Interviewer: The target is the Extradiol ring-cleavage dioxygenase LigAB LigA subunit domain-containing protein from Nitrososphaerota: MPLMYGYPEPKFYRLHKFALQLHKSRELREKFKEDPESVMNQFNLSDEEKELVKSQDPIKMFHAGISPYAIFYIVWEGYGLITRPVQEQMLYNRLKEKR

The starting antibody Fv is: VH: EVQLVESGGGLVQPGKSLKLSCEASGFKLRRYVIHWVRQAPGRGLESVAYILIGFDIAKYADAVKGRFTVSRDNAKNLLFLQMNILKSEDTAMYYCARFQGYFDYWGQGTMVTVSS VL: DIQMTQSPSSLPASLGDRVTINCQASQDIGYSLNWYQQKPGKAPKLLIYYADNLADGVPSRFSGSGSGRDSSFTISSLESEDIGSYYCQQYDFFRVTFGPGTKLEIK

This is the structural model for those sequences.
């Protein structure tokens, strides 16, 4: 379920805070690249939230209900993964694609 | 300068094991998705395994699942492919290749020949 | 799993010819398709990424086009150094599939 127009589900609140902090802090992004498990633990991510982040799969995250901006912050800025041009990766219809 | 260098190939009998290495320089392996791509003589390219960023989470092609294992030594910047229960159809040049939506860097390859 | 085909499998051509190689996917892949050249005894070399973007250092005579299930690769005027095999390659995030290849030969 996409949440483009609303707040994330409560169970994903920490994941969205984590994503925002990755966006705001270059130091956190570098630490995440070096030791991603430690950073996820620092934010007390649940096992479900960790599994989504560890999947490195933006479509899986989207269908789980993660905000497209949080997905961008984790996948592109956090991991540095560019599997498509950024403008297409962030297109809403591309995130909706079933795998 | 970004480089990938494979080693460990050779001649091996069916049913035996072989461990390939890929040494990366100019970048940290843990920060990229890396594939093992093979090419049988006179044949096309096939990705047999890849490893995700930052974690020891690897994925495998059906043909090698349960027989091949990828591992990484982040301190030494080495990637490994442990190949068990080798079959003649595993005979191929094996490349490690860096993936970013396309394969931007490849090693020179290491040849694995499985014959009785 | 996605299947990729290429046509033709072998392509004899004369210097100066316009050469076109086609690639077809079993399902819609959008623009997530790359083209590689492989010379005998060498690793593949990226030519075109994301359907139609020319990789750095690749001559402008090479081009790509297409989307969805059908893509093509064109050499506008064949040169002798273009001998080799050509592969399309789709990707779905980290999972990749190569086409079977097209062997380009100068006749």

Designer: All structures and binding effects discussed here are computed predictions rather than measurements.

Interviewer: Take H:F99D/H:F103L first, numbering each chain sequentially, with H: for heavy, L: for light and no prefix for the target.

Designer: Neither CDR-H3 phenylalanine has a steady target contact. The candidate is predicted to bind better and becomes the running best. H:D99 forms a salt bridge with R84 in a target loop, while H:L103 finds no partner. The charge pair is the likely reason, though the edits are not separated.

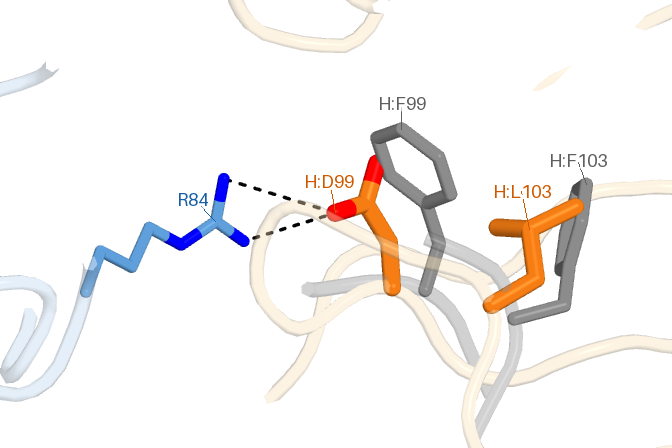
H:F99D/H:F103L near R84, with old side chains gray, new ones orange and target residues blue. Each close-up shows one of several predicted models, with close polar atoms joined by dashes; the text follows the consensus of the predictions, so the two can differ.

Interviewer: What about H:R30K/H:G54N/H:Q100K?

Designer: H:R30 bonds to E34's side chain and backbone, H:G54 grazes P36, and H:Q100 brushes R84. The combination is computed to be unfavorable. H:K30 keeps both bonds, and H:N54 meets P36 and K33's backbone, but H:K100 loses contact. A lysine near the positive R84 may be unwelcome.

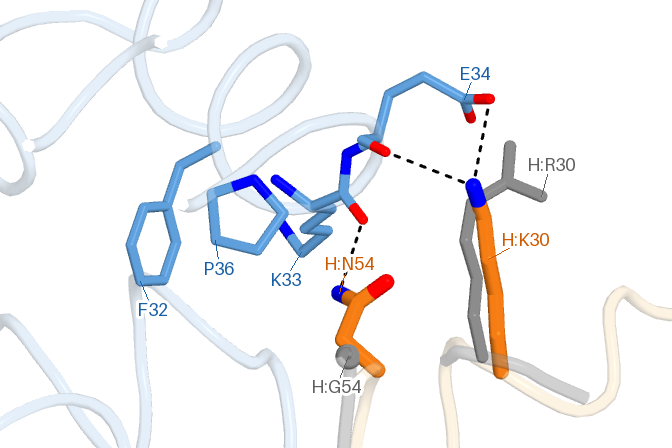
H:R30K/H:G54N beside K33, E34 and P36.

Interviewer: And H:G54N/H:Q100K/L:Y31D?

Designer: The heavy positions start with the same faint contacts, and L:Y31 in CDR-L1 has no steady one. This is expected to be a weaker binder. L:D31 pairs with R84 and touches V86, H:N54 again reaches K33 and P36, and the pose shifts. The added contacts don't explain the decline.

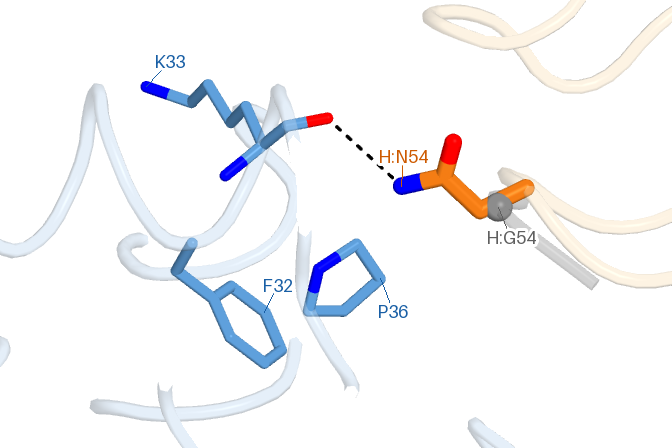
H:G54N with F32, K33 and P36.

Interviewer: How does H:G54H/L:F93W fare?

Designer: H:G54 in CDR-H2 skims P36, while L:F93 in CDR-L3 rests on P58 and W76. The pair is computed to be favorable, and both edits join the running best. H:H54 lies against P36, though H:F55 loses M40. L:W93 keeps P58 and W76, adds V75 and L81, and hydrogen-bonds to Q56's backbone. Tryptophan's broader ring and NH donor plausibly suit this hydrophobic patch with its polar edge.

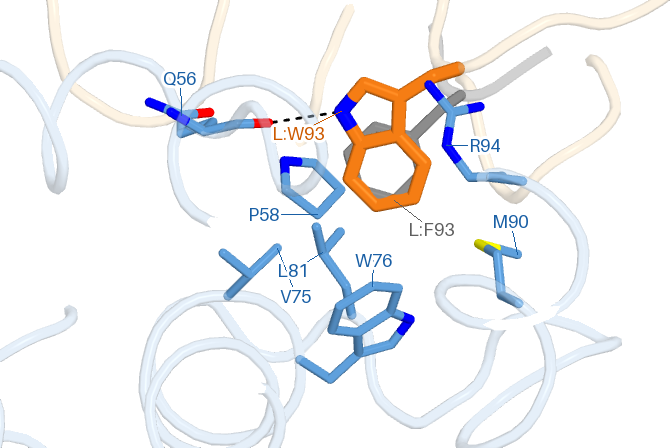
L:F93W among Q56, P58, V75, W76 and L81.

Interviewer: What happens with H:I53A/H:D99F?

Designer: H:I53 contacts Y79 and L81 and makes a backbone hydrogen bond to Q56, while H:D99 holds R84. The candidate is predicted to bind far worse. Alanine keeps Q56 and L81 but no longer reaches Y79. H:F99 lets go of R84, as does L:Y91. Losing the charge pair and some hydrophobic packing probably both matter.

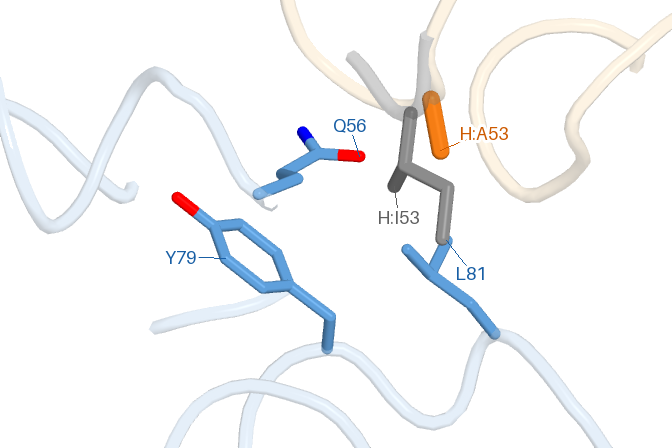
H:I53A beside Q56, Y79 and L81.

Interviewer: Consider H:R30K/H:Q100K/L:W93F.

Designer: H:R30 pairs with E34, H:Q100 skims T83 through P85, and L:W93 covers the hydrophobic patch. The result is expected to be a weaker binder. H:K30 retains E34, and H:K100 has no partner. L:F93 gains I59, M90, L91 and R94 but gives up V75, L81 and the Q56 bond, apparently a poor exchange.

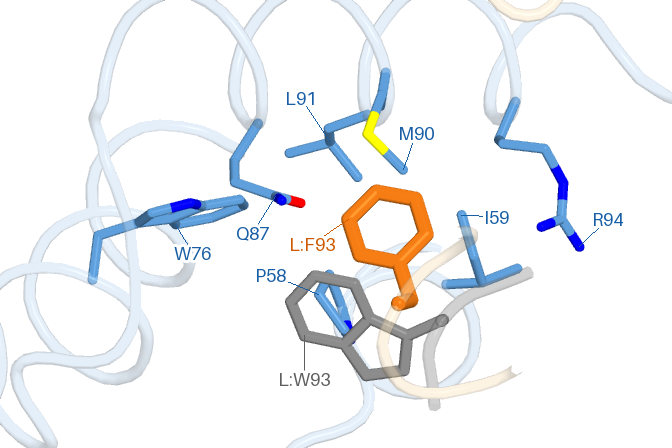
L:W93F with P58, I59, W76, M90, L91 and R94.

Interviewer: What of H:R30A/L:Y50T/L:W93S?

Designer: H:R30 engages E34 and L:W93 the patch, while L:Y50 in CDR-L2 has no steady contact here. These edits are computed to be strongly unfavorable. None of the new residues holds the target, and the pose moves. Alanine cannot form the salt bridge, and serine is presumably too small and polar to replace tryptophan.

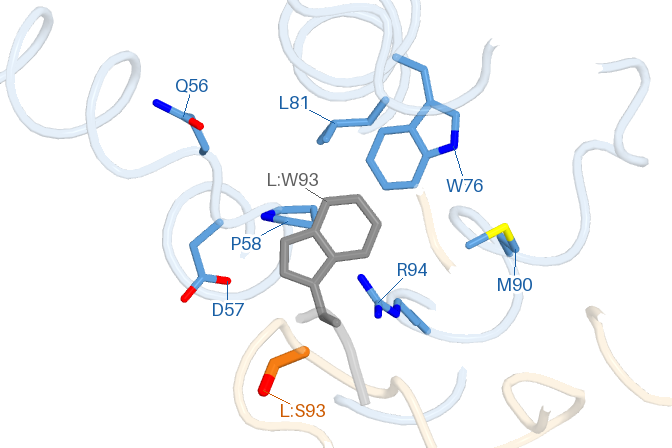
L:W93S near Q56, P58, W76 and L81.

Interviewer: And just H:R30K/L:W93F?

Designer: The same E34 bridge and patch contacts are involved. This pair is predicted to bind worse. Lysine keeps the bridge and adds a bond to E34's backbone, whereas phenylalanine touches only P58, W76 and M90. Suspicion falls on the smaller ring, which has no donor for Q56.

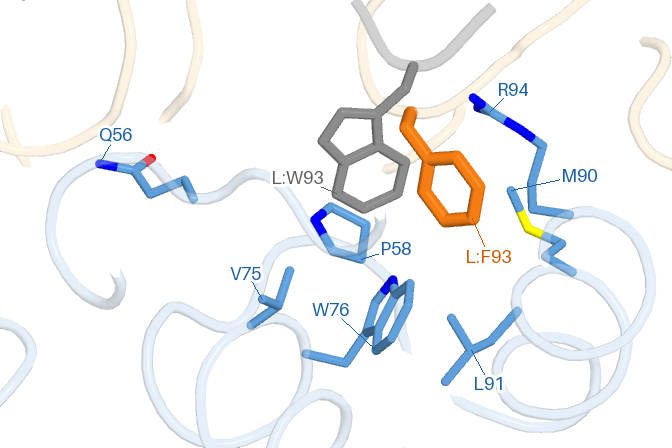
L:W93F beside Q56, P58, V75, W76 and M90.

Interviewer: How about H:Q100K/L:W93F?

Designer: H:Q100 lightly contacts the R84 loop, and L:W93 spans Q56 and the patch. The candidate is expected to be a weaker binder. The antibody shifts, with L:F93 leaving W76 and reaching M90, L91 and R94. H:K100 holds nothing, and both H:D99 and L:Y91 release R84, which may account for part of the cost.

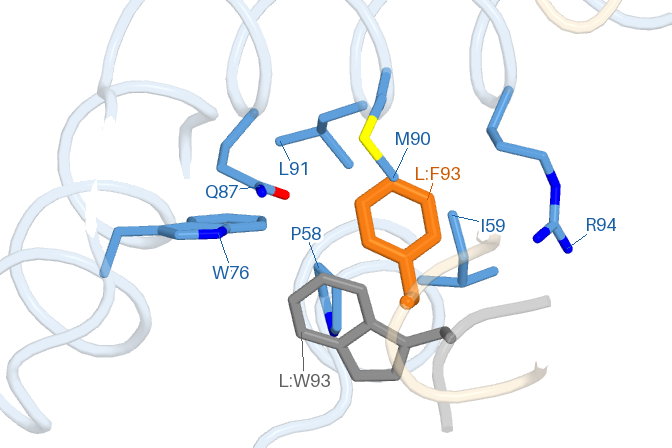
L:W93F amid P58, I59, M90, L91 and R94.

Interviewer: What does H:R30K/L:Y31D/L:W93F do?

Designer: Beforehand, H:R30 bridges to E34, L:Y31 is unengaged, and L:W93 occupies the patch. The set is computed to be unfavorable. H:K30 keeps E34, L:D31 only grazes V86, and L:F93 lacks V75, L81 and the Q56 bond. The pose changes and R84 loses the same partners, so the damage seems to extend beyond the edited positions.

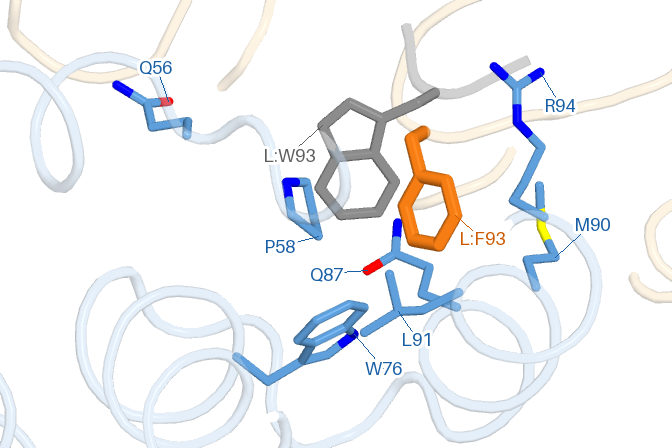
L:W93F near P58, W76, L91 and R94.

Interviewer: Next is H:D99S/H:Q100K/L:I29P.

Designer: H:D99 has a salt bridge and a backbone hydrogen bond to R84, H:Q100 brushes that loop, and L:I29 has no stable contact. This is predicted to bind much worse. In a shifted pose, serine loses R84, H:K100 skims L81 and I82, and L:W93 leaves V75 and W76, although L:P29 gains a backbone bond to R94. Like phenylalanine, serine lacks the negative charge that R84 appears to favor.

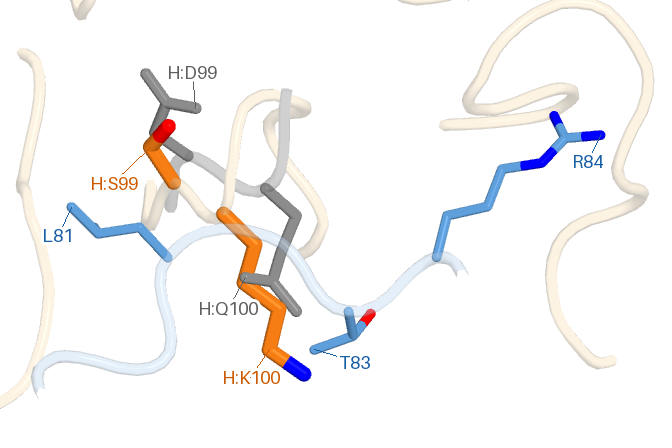
H:D99S/H:Q100K with L81, T83 and R84.

Interviewer: And H:R30K/L:Y31D/L:Y91L?

Designer: H:R30 pairs with E34, L:Y31 lacks a partner, and L:Y91 in CDR-L3 hydrogen-bonds to R84. The candidate is expected to be a stronger binder, so all three edits enter the running best. H:K30 keeps the bridge and adds packing and a hydrogen bond to E34's backbone. L:D31 holds nothing, and L:L91 merely brushes R84. However, hydrogen bonds involving backbone atoms appear from H:Q100 and L:Y50 to T83, and from L:W93 to R84. The smaller leucine may let that loop settle against the antibody, but no edit is isolated.

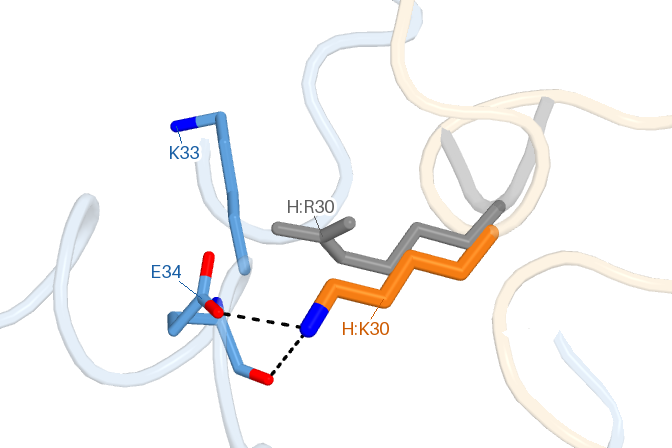
H:R30K beside K33 and E34.

Interviewer: What comes of L:S32D/L:W93Y?

Designer: L:S32 has no steady contact, while L:W93 now engages R84 as well as Q56 and the patch. The pair is computed to be highly unfavorable. L:D32 finds no partner. Tyrosine keeps the Q56 bond and touches D57 and P58, but loses V75, W76, L81 and R84, and H:D99's salt bridge breaks. A donor alone seems insufficient without tryptophan's breadth, though the added acid may contribute.

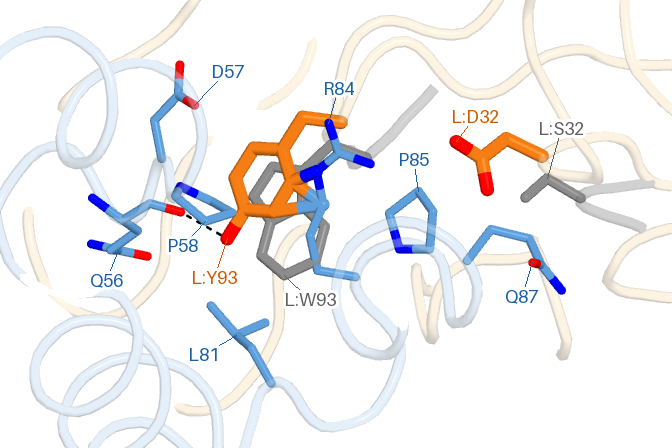
L:S32D/L:W93Y with Q56, D57, P58, L81 and R84.

Interviewer: How does H:I53Y/H:H54I/L:F94L compare?

Designer: H:I53 contacts Q56, Y79 and L81, H:H54 rests on P36, and L:F94 lies against Q56, L81 and R84. It is predicted to bind far worse. No reliable placement emerges, so contacts cannot explain why. Crowding from tyrosine and lost aromatic packing are only possibilities.

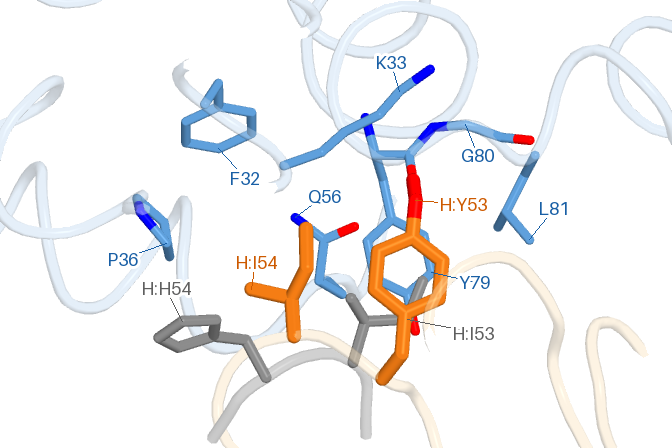
H:I53Y/H:H54I near P36, Q56, Y79 and L81.

Interviewer: What about H:L52S/H:F55K?

Designer: In CDR-H2, H:L52 sits against S55 and Q56, and H:F55 against P36 and K54. This is expected to be a much weaker binder. Its pose is too uncertain to assign contacts. My inference is that two packing surfaces are lost while a positive charge arrives near K54.

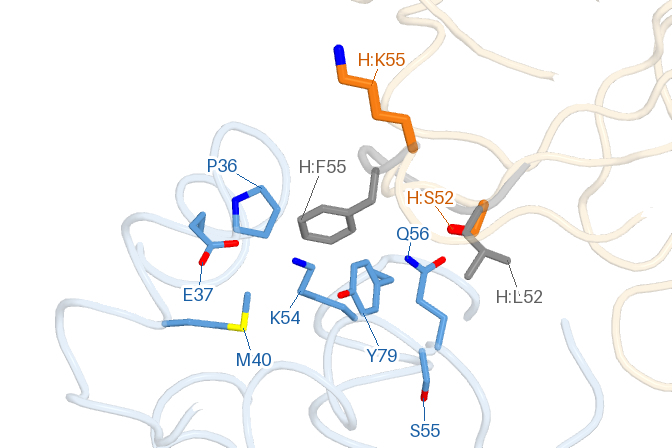
H:L52S/H:F55K laid onto the running best's pose, with P36, K54, S55 and Q56.

Interviewer: And H:F55L/L:Q27L?

Designer: H:F55 has those P36 and K54 contacts, and L:Q27 has none that persists. The edits are computed to be unfavorable. H:L55 keeps both partners and adds Q56 and Y79, while L:L27 grazes R94 and E97. H:H54 gains K33 and Y79, but H:K28 and H:K30 lose their salt bridges to E34, which may outweigh those gains.

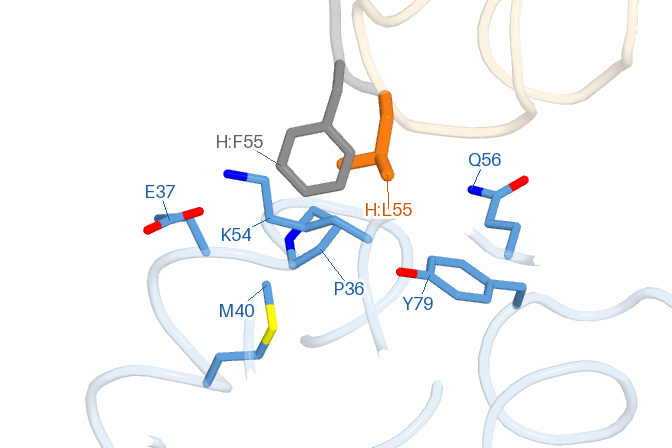
H:F55L among P36, K54, Q56 and Y79.

Interviewer: What happens with L:D28P/L:D31T/L:Y50F?

Designer: Neither aspartate holds the target, while L:Y50 rests on P85 and bonds to T83's backbone. The candidate is predicted to bind about equally well, and the running best stays. L:P28 brushes Y92, L:T31 remains unengaged, and L:F50 keeps P85 without the hydrogen bond. The hydroxyl therefore seems dispensable, unless the other edits compensate.

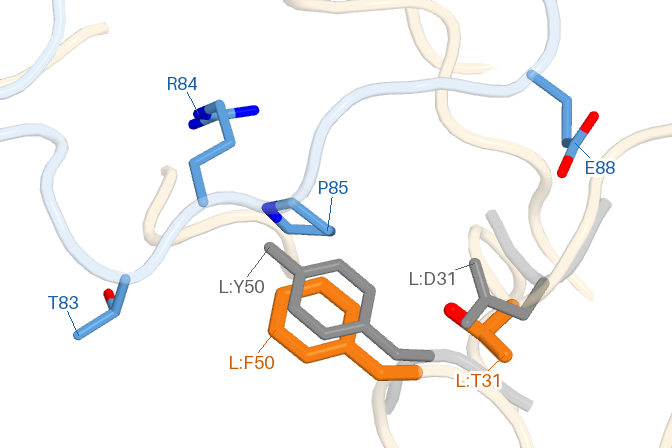
L:D31T/L:Y50F with T83, R84, P85 and E88.

Interviewer: Which design is best overall?

Designer: It carries H:R30K/H:G54H/H:F99D/H:F103L/L:Y31D/L:Y91L/L:F93W and is predicted to bind far better than the start, with a confidently modelled interface: VH: EVQLVESGGGLVQPGKSLKLSCEASGFKLKRYVIHWVRQAPGRGLESVAYILIHFDIAKYADAVKGRFTVSRDNAKNLLFLQMNILKSEDTAMYYCARDQGYLDYWGQGTMVTVSS VL: DIQMTQSPSSLPASLGDRVTINCQASQDIGDSLNWYQQKPGKAPKLLIYYADNLADGVPSRFSGSGSGRDSSFTISSLESEDIGSYYCQQLDWFRVTFGPGTKLEIK

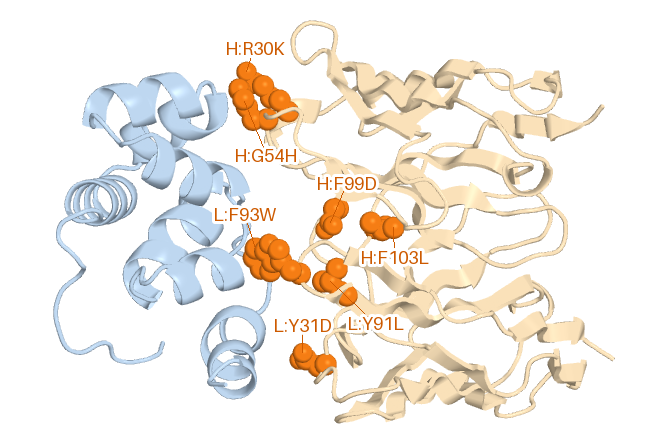
The whole final complex, with the target pale blue, the binder pale orange and side chains that differ from the start as orange spheres.

Interviewer: What does this target want from a binder?

Designer: The predictions favor complementary charges around hydrophobic packing. Basic H:K28, H:K30 and H:R31 in CDR-H1 meet the helix bearing E30 and E34, and acidic H:D99 meets R84. L:W93 supplies a broad ring for P58, V75, W76 and L81, plus a donor for Q56's backbone. Nonpolar H:L52, H:I53, H:F55, H:I57 and L:F94, along with H:H54, cover P36, K54 through Q56, Y79 and L81.

They disfavor candidates that shrink L:W93, remove H:D99's charge, put lysine in place of H:Q100, or make the CDR-H2 packing residues small or charged. Because the edits come in groups, each preference is an inference, but added contacts repeatedly fail to make up for disturbing E34, R84 or the hydrophobic patch.